The target is large ribosomal subunit protein eL30: MVAQKKQKKAQESINTRLALVMKSGKYVLGYKQTLKSLRQGKAKLVIIASNTPPLRKSEIEYYAMLAKTGVHHYTGNNIELGTACGKYFRVCTLSITDPGNSDIIKSMPTGDQA

The starting antibody Fv, with its heavy chain (HC) and light chain (LC) each numbered sequentially: VH: QVQLQESGPGLVKPSETLSLTCTVSGFSEVLDQFHWVRQAPGKGLEWLGVINFLEKPIYNTPFTSRLTISVDTSKNQFSLKLSSVTAADTAVYYCARTSYTMTIHWGQGTLVTVSS VL: EIVLTQSPDFQSVTPKEKVTITCRASQSVDTSLHWYQQKPDQSPKLLIKHASILLSGIPSRFSGSGSGTDFTLTINSLEAEDAATYYCQQVNELPFTFGQGTKLEIK

This is the structural model for those sequences.
Amino acid sequence: MVAQKKQKKAQESINTRLALVMKSGKYVLGYKQTLKSLRQGKAKLVIIASNTPPLRKSEIEYYAMLAKTGVHHYTGNNIELGTACGKYFRVCTLSITDPGNSDIIKSMPTGDQA
Amino acid sequence: QVQLQESGPGLVKPSETLSLTCTVSGFSEVLDQFHWVRQAPGKGLEWLGVINFLEKPIYNTPFTSRLTISVDTSKNQFSLKLSSVTAADTAVYYCARTSYTMTIHWGQGTLVTVSS
Amino acid sequence: EIVLTQSPDFQSVTPKEKVTITCRASQSVDTSLHWYQQKPDQSPKLLIKHASILLSGIPSRFSGSGSGTDFTLTINSLEAEDAATYYCQQVNELPFTFGQGTKLEIK
């Protein structure tokens, strides 16, 4: 119960920061566009939903490692991540290319710019 | 707790526009989705459309030409306008809110009758 | 759009018996399926979210199962107050859709 409340509170914090990226920043959504942003060196942070297929997750992690781009593993599924992005559709993966006014990149609990 | 209250005229004449408002308390800024659902007397539930604070509304296909859903954040309200109504549009109209965890809160519903 | 087909359309049941209602989707909705109870002149009440998660305050005699295209709502020991119409709803993709409903009556 306490661990679930802490996880929910942390999730709500990233959702607020993500919403600000959607308003003031630049981003791409989806697996193919996320890979493209990593190859082009434009990705500043990649976020992966909890139910992303393992092969796609591993591939994104590999490209992020090569690009020296941080990866955040979102605790919610692709429906929850899509909703947090203000979208009516599921989002399995996204790449933030410009955080805008959001401190989402600096505020990552772990793994910032690893 | 989120609470939702529908309001609007209970009687609308054929060919006119049905207009309803949903007032929301305890709402979150950009994470919530707001839906309209209706139920004709003795019939099942019919989803009409959805809106949030970042994107244009999405309408169910049969309603794309007649339905307008909008939101007013300063009043914590979202609204429905359905034009060119007929007797087939007589129903109980519900507003509903979906959080980012897909938890759903329903209003009490309001009956709208389309009749001369 | 995803069509949800419930079975049965209607069932008259004896109290204390087990009731099973099914919902079949025309394509996979993973676990993004909700179950509602609706009594006359009331708004729908969410019982189960995401196929199997029982909401707080809902009696434990209610349970849900399934994933993909086949889903089941079970009432293990029917009570008189469970007489209602039950709907499934998919929230996997827009437009969200509902099953046609299953009416339960008490014998």

Every structure and outcome described here is a prediction from a structural model, plausible but unverified by experiment.

How does binding shift, if at all, with T to S at HC position 101? It is not predicted to shift. HC T101, in CDR-H3, only grazes the target's E80, and serine, one methyl group smaller, has no lasting contact with the target. There seems to be little here to lose, and the starting sequence remains the working design.

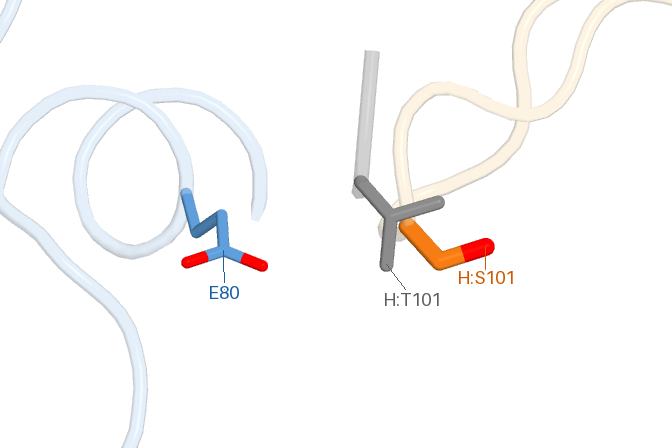
T to S at HC position 101 beside target E80, with the old side chain gray, the new one orange and the target's residues blue. Dashes in these pictures mark polar contacts in a single prediction; the text goes by what most predictions agree on, which may be fewer bonds.

Is the variant with V to Y at LC position 91 and F to W at LC position 96 predicted to be the better binder? Yes, by a wide margin, and both CDR-L3 swaps enter the working design. LC V91 only brushes target I79, whereas the larger tyrosine rests against it. Neither residue at LC position 96 keeps steady contact with the target. Elsewhere, HC Q33 gains packing on target Y88, and HC L31 moves from target A84 to G86. An aromatic ring covering hydrophobic I79 is a plausible source of the gain, but the swaps arrive together, so neither can take the credit alone.

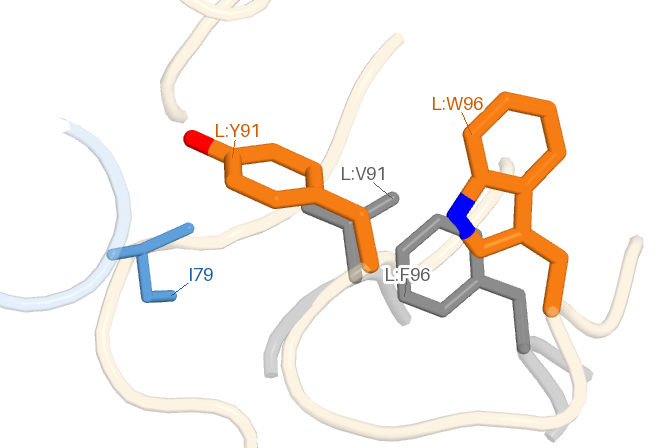
V to Y at LC position 91 and F to W at LC position 96, with target I79.

How would you describe the impact of E to L at HC position 55? Strongly negative, the prediction says, so the glutamate stays. In CDR-H2, HC E55 forms a salt bridge with target K87 and a backbone hydrogen bond with target Y88. Leucine lies against both residues but makes neither bond, and nearby HC N52 also loses a hydrogen bond to Y88. Nonpolar contact appears to be a poor substitute for pairing with the lysine's positive charge.

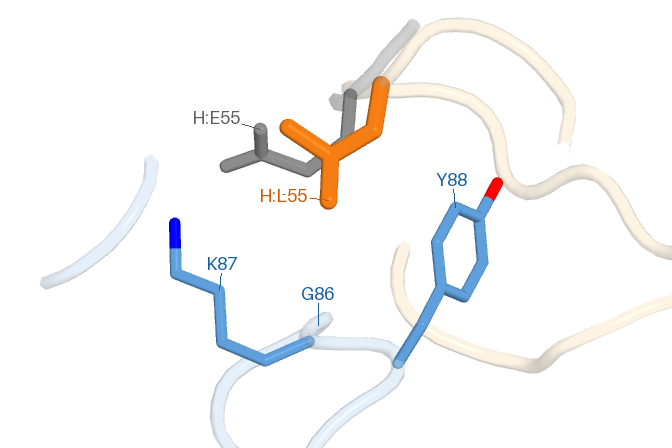
E to L at HC position 55, with target G86, K87 and Y88.

Which way, if any, does binding move with N to D at HC position 52? It is predicted to fall sharply, and the swap is dropped. HC N52 hydrogen-bonds to the backbone of target G86 and both bonds to and packs against target Y88. The aspartate variant yields no reliable model of the complex, so its contacts cannot be read. Aspartate has nearly the same shape as asparagine, but its side chain is charged and cannot donate a hydrogen bond, which may make it a poor partner for this target loop.

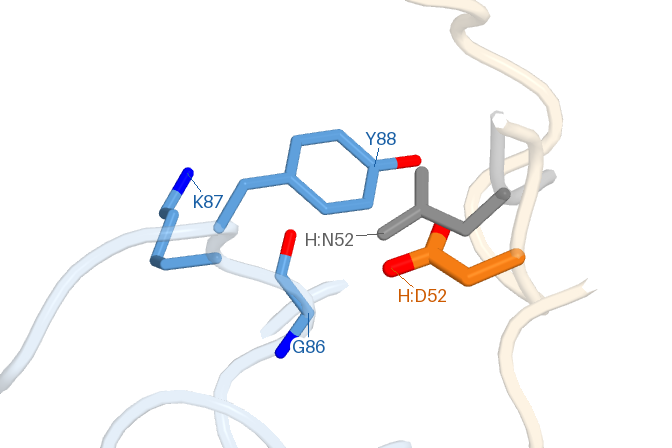
N to D at HC position 52, with target G86, K87 and Y88.

Does M to L at HC position 102 make a better predicted binder? No, a comparable one, and methionine is retained. HC M102 in CDR-H3 leans on target I79. Leucine keeps that contact and adds target E80, while HC V30 picks up target A19. Either hydrophobic side chain seems able to cover I79, and the added contacts bring no clear benefit.

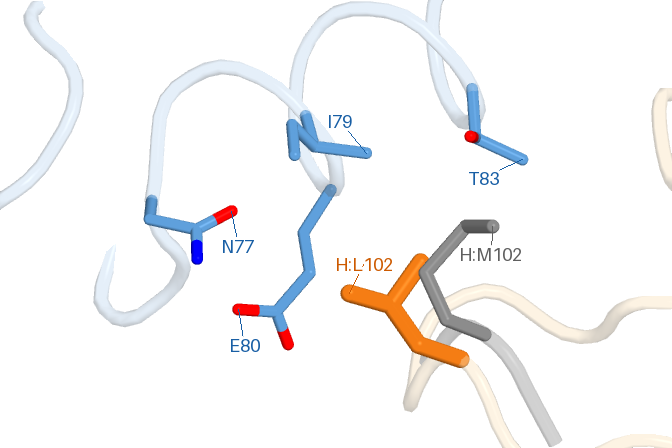
M to L at HC position 102, with target N77, I79, E80 and T83.

What is the impact of S to V at LC position 32? Negative, according to the prediction, so serine stays. LC S32 in CDR-L1 sits at the fringe of target I79, and valine packs against it. HC Y100 also gains a hydrogen bond to the backbone of target K8 and contact with target Q11. These apparent gains do not explain the decline.

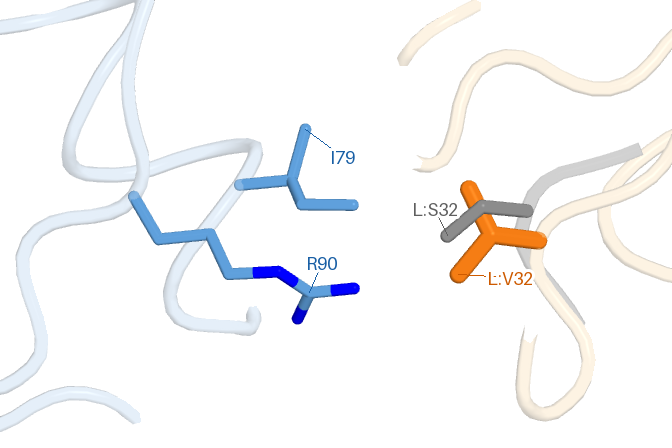
S to V at LC position 32, with target I79 and R90.

Can you tell how binding shifts with Y to D at HC position 100? It shifts downward in the model, and the working design keeps its tyrosine. This CDR-H3 residue lies against target N15 and A84, both in helices. Aspartate hydrogen-bonds to N15 but gives up the packing, and HC L31 trades target G86 for N15. A short, charged side chain probably cannot span the surface that the ring covers.

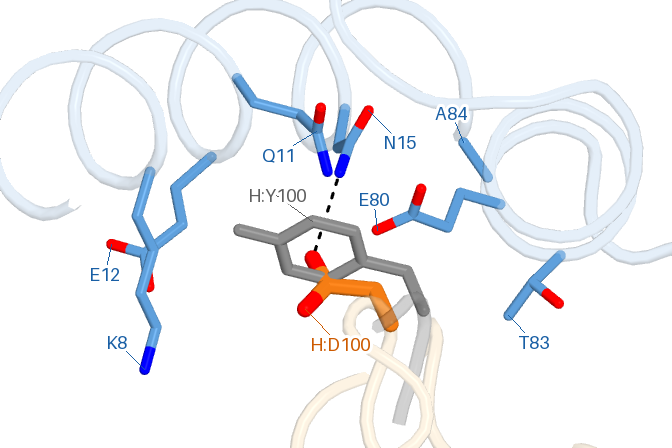
Y to D at HC position 100, with target residues including N15, T83 and A84.

Is the design with I to M at HC position 51 expected to bind better? No, about equally well, so the swap is left behind. Isoleucine and methionine alike make only glancing contact with target Y88. Although it adjoins HC N52 in CDR-H2, this position seems to contribute little directly, a reminder that neighbors in sequence can have very different roles.

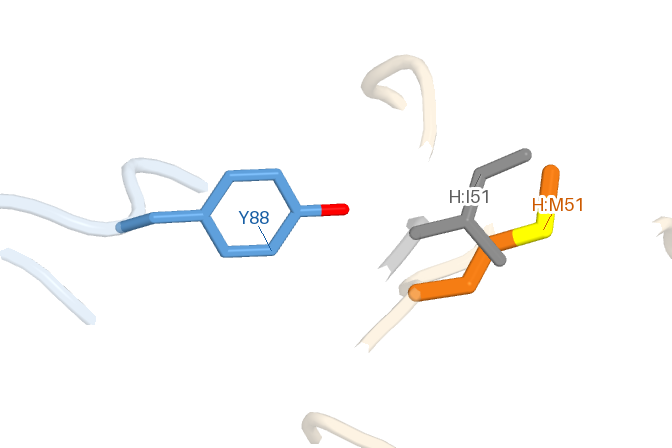
I to M at HC position 51, with target Y88.

How would you rate the effect of L to Q at LC position 94? Negligible, as modelled, and leucine remains. This CDR-L3 residue skims target Y88 both before and after the swap. With so little contact, it may hardly matter whether the side chain is hydrophobic or polar.

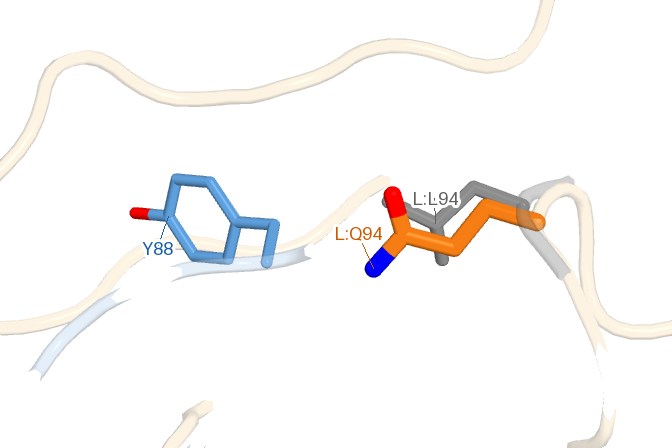
L to Q at LC position 94, with target Y88.

Does binding shift with T to L at HC position 98, and in which direction? It is predicted to shift upward, and the swap joins the working design. HC T98 in CDR-H3 has no stable target contact, and leucine only just reaches target T83. Over in CDR-H2, however, HC L54 gains packing against target M22 and K23. The benefit may be indirect, with leucine changing how the binder's loops sit.

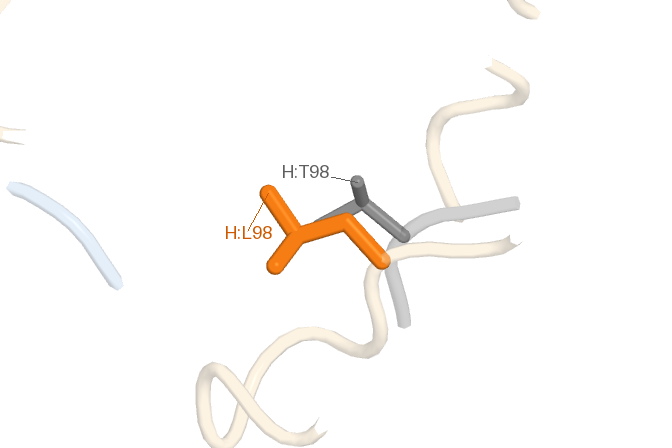
T to L at HC position 98, with no target residue close enough to be drawn.

Is V to Y at HC position 30 predicted to give the better binder? No, the two are comparable, and valine stays. HC V30 in CDR-H1 rests on target N15, while the longer tyrosine rests on target K23 instead. Exchanging one contact along this helical surface for another appears to be an even trade.

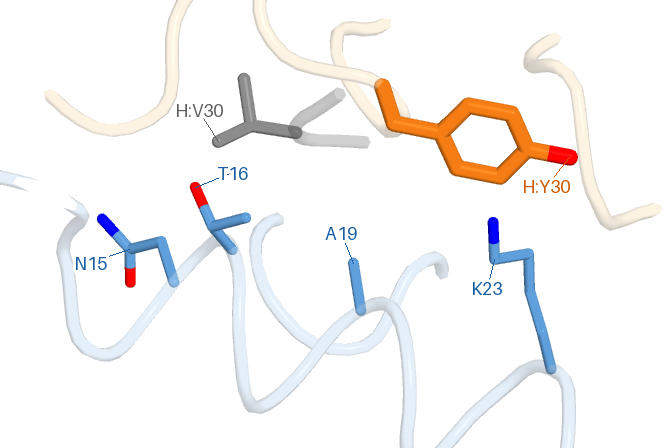
V to Y at HC position 30, with target N15, T16, A19 and K23.

What effect would you expect from Y to R at HC position 100? The computed effect is strongly negative, so tyrosine is kept. In the working design, HC Y100 now both hydrogen-bonds to target N15 and packs against it. Arginine retains the packing without the bond, and HC L31 gains contact with target C85. Since aspartate also fares worse here, the position seems to prefer a neutral aromatic side chain to a charge of either sign.

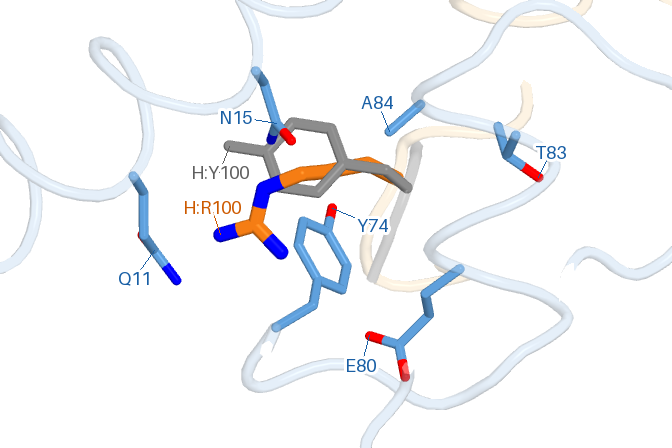
Y to R at HC position 100, with target residues including N15, E80, T83 and A84.

How does binding respond to V to W at HC position 30 together with N to Q at HC position 52? It drops steeply in the prediction, and neither swap is carried forward. Tryptophan contacts target A19 in place of N15. Glutamine packs against target G86 and Y88 and keeps a backbone hydrogen bond with Y88, but loses asparagine's other hydrogen bonds to those residues. HC E55 also loses its backbone bond with Y88, and HC L54 leaves target M22 and K23.

This round cannot separate the swaps. Still, HC position 30 tolerates tyrosine while HC position 52 does not tolerate aspartate, so suspicion falls on glutamine, whose extra methylene may put the amide out of place.

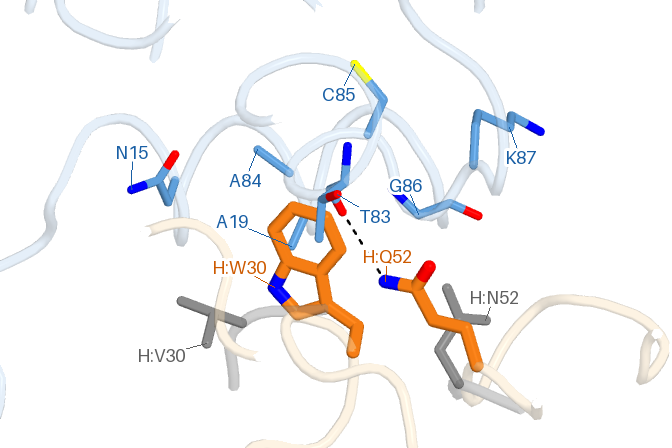
V to W at HC position 30 and N to Q at HC position 52, with target residues including N15, A19, G86 and K87.

Is the variant with D to S at HC position 32 the better binder? Yes, it is predicted to be, and it becomes the working design. Neither aspartate nor serine at this CDR-H1 position touches the target consistently, so the contacts offer no explanation. Removing a charge might help the loop settle between HC L31 and Q33, which do meet the target, but that is conjecture.

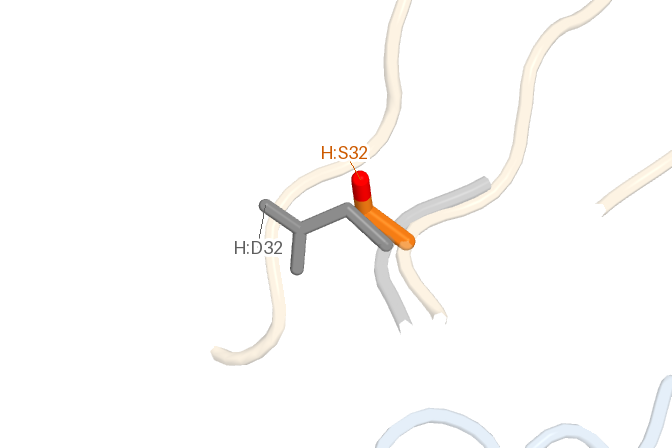
D to S at HC position 32, with no target residue near enough to be shown.

How would you describe the impact of K to Y at HC position 56? Negligible, by the prediction, so lysine remains. The backbone hydrogen bond between this CDR-H2 residue and target Y88 survives, and tyrosine adds packing on Y88. HC V30 gains target A19 and HC F53 gains target A19 and A84, but HC L31 loses its hold on target A19, M22 and G86. The gains and losses may simply cancel.

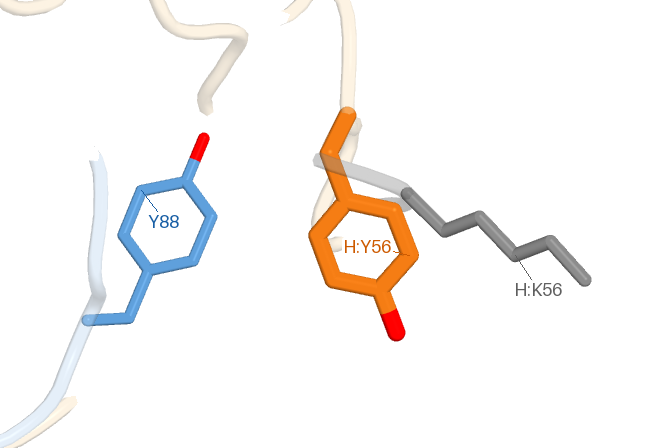
K to Y at HC position 56, with target Y88.

What shift in binding, if any, follows L to F at HC position 31? Essentially none is predicted, and leucine stays. HC L31 nestles against target A19, M22 and G86. Phenylalanine keeps these and extends to target K23 and C85. Leucine apparently supplies enough hydrophobic bulk for this patch already.

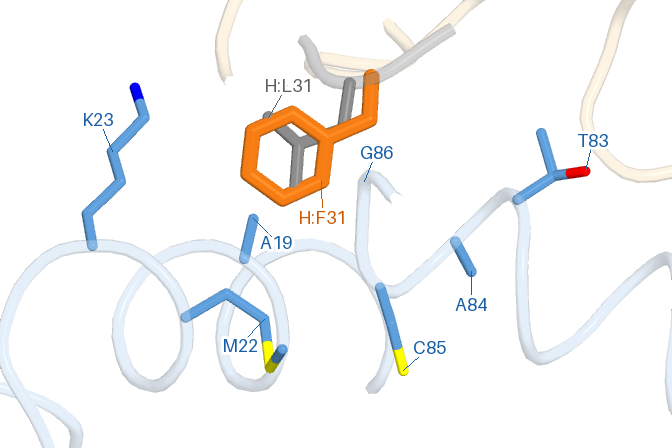
L to F at HC position 31, with target residues including A19, M22, K23, C85 and G86.

The best design overall combines V to Y at LC position 91, F to W at LC position 96, T to L at HC position 98 and D to S at HC position 32. It is predicted to bind far better than the start, and its interface is modelled with confidence.

Its sequence is: VH: QVQLQESGPGLVKPSETLSLTCTVSGFSEVLSQFHWVRQAPGKGLEWLGVINFLEKPIYNTPFTSRLTISVDTSKNQFSLKLSSVTAADTAVYYCARLSYTMTIHWGQGTLVTVSS VL: EIVLTQSPDFQSVTPKEKVTITCRASQSVDTSLHWYQQKPDQSPKLLIKHASILLSGIPSRFSGSGSGTDFTLTINSLEAEDAATYYCQQYNELPWTFGQGTKLEIK

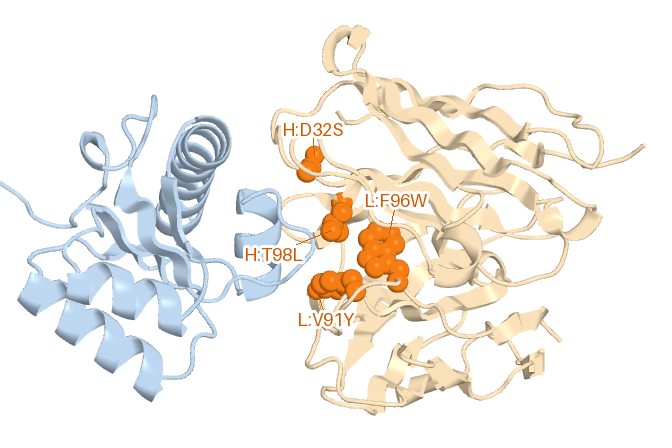
The whole final complex, with the target pale blue, the binder pale orange and the side chains that differ from the start as orange spheres.

What, then, does this target want from a binder? At the target's G86, K87 and Y88 loop, the predictions favor precise polar partners: asparagine at HC position 52 for its hydrogen bonds, and glutamate at HC position 55 for the salt bridge to K87. HC Q33, V50, K56 and I58 complete the surroundings of Y88, and LC N92 hydrogen-bonds to target R90, though of these only K56 is varied here.

On the target's helices, the predictions favor aromatic and hydrophobic side chains. These are tyrosine at HC position 100 against target N15, T83 and A84, leucine or phenylalanine at HC position 31 against target A19 and M22, and methionine or leucine at HC position 102 against target I79. LC Y91 also covers I79 and is favored as a pair with LC W96. HC L98 and S32 are preferred despite little or no direct contact.

The swaps to avoid, by these predictions, are aspartate and probably glutamine at HC position 52, leucine at HC position 55, a charged residue at HC position 100 and valine at LC position 32. Extra contact alone is an unreliable guide, and the favored designs keep the polar network at the target's loop intact while covering the helices beside it.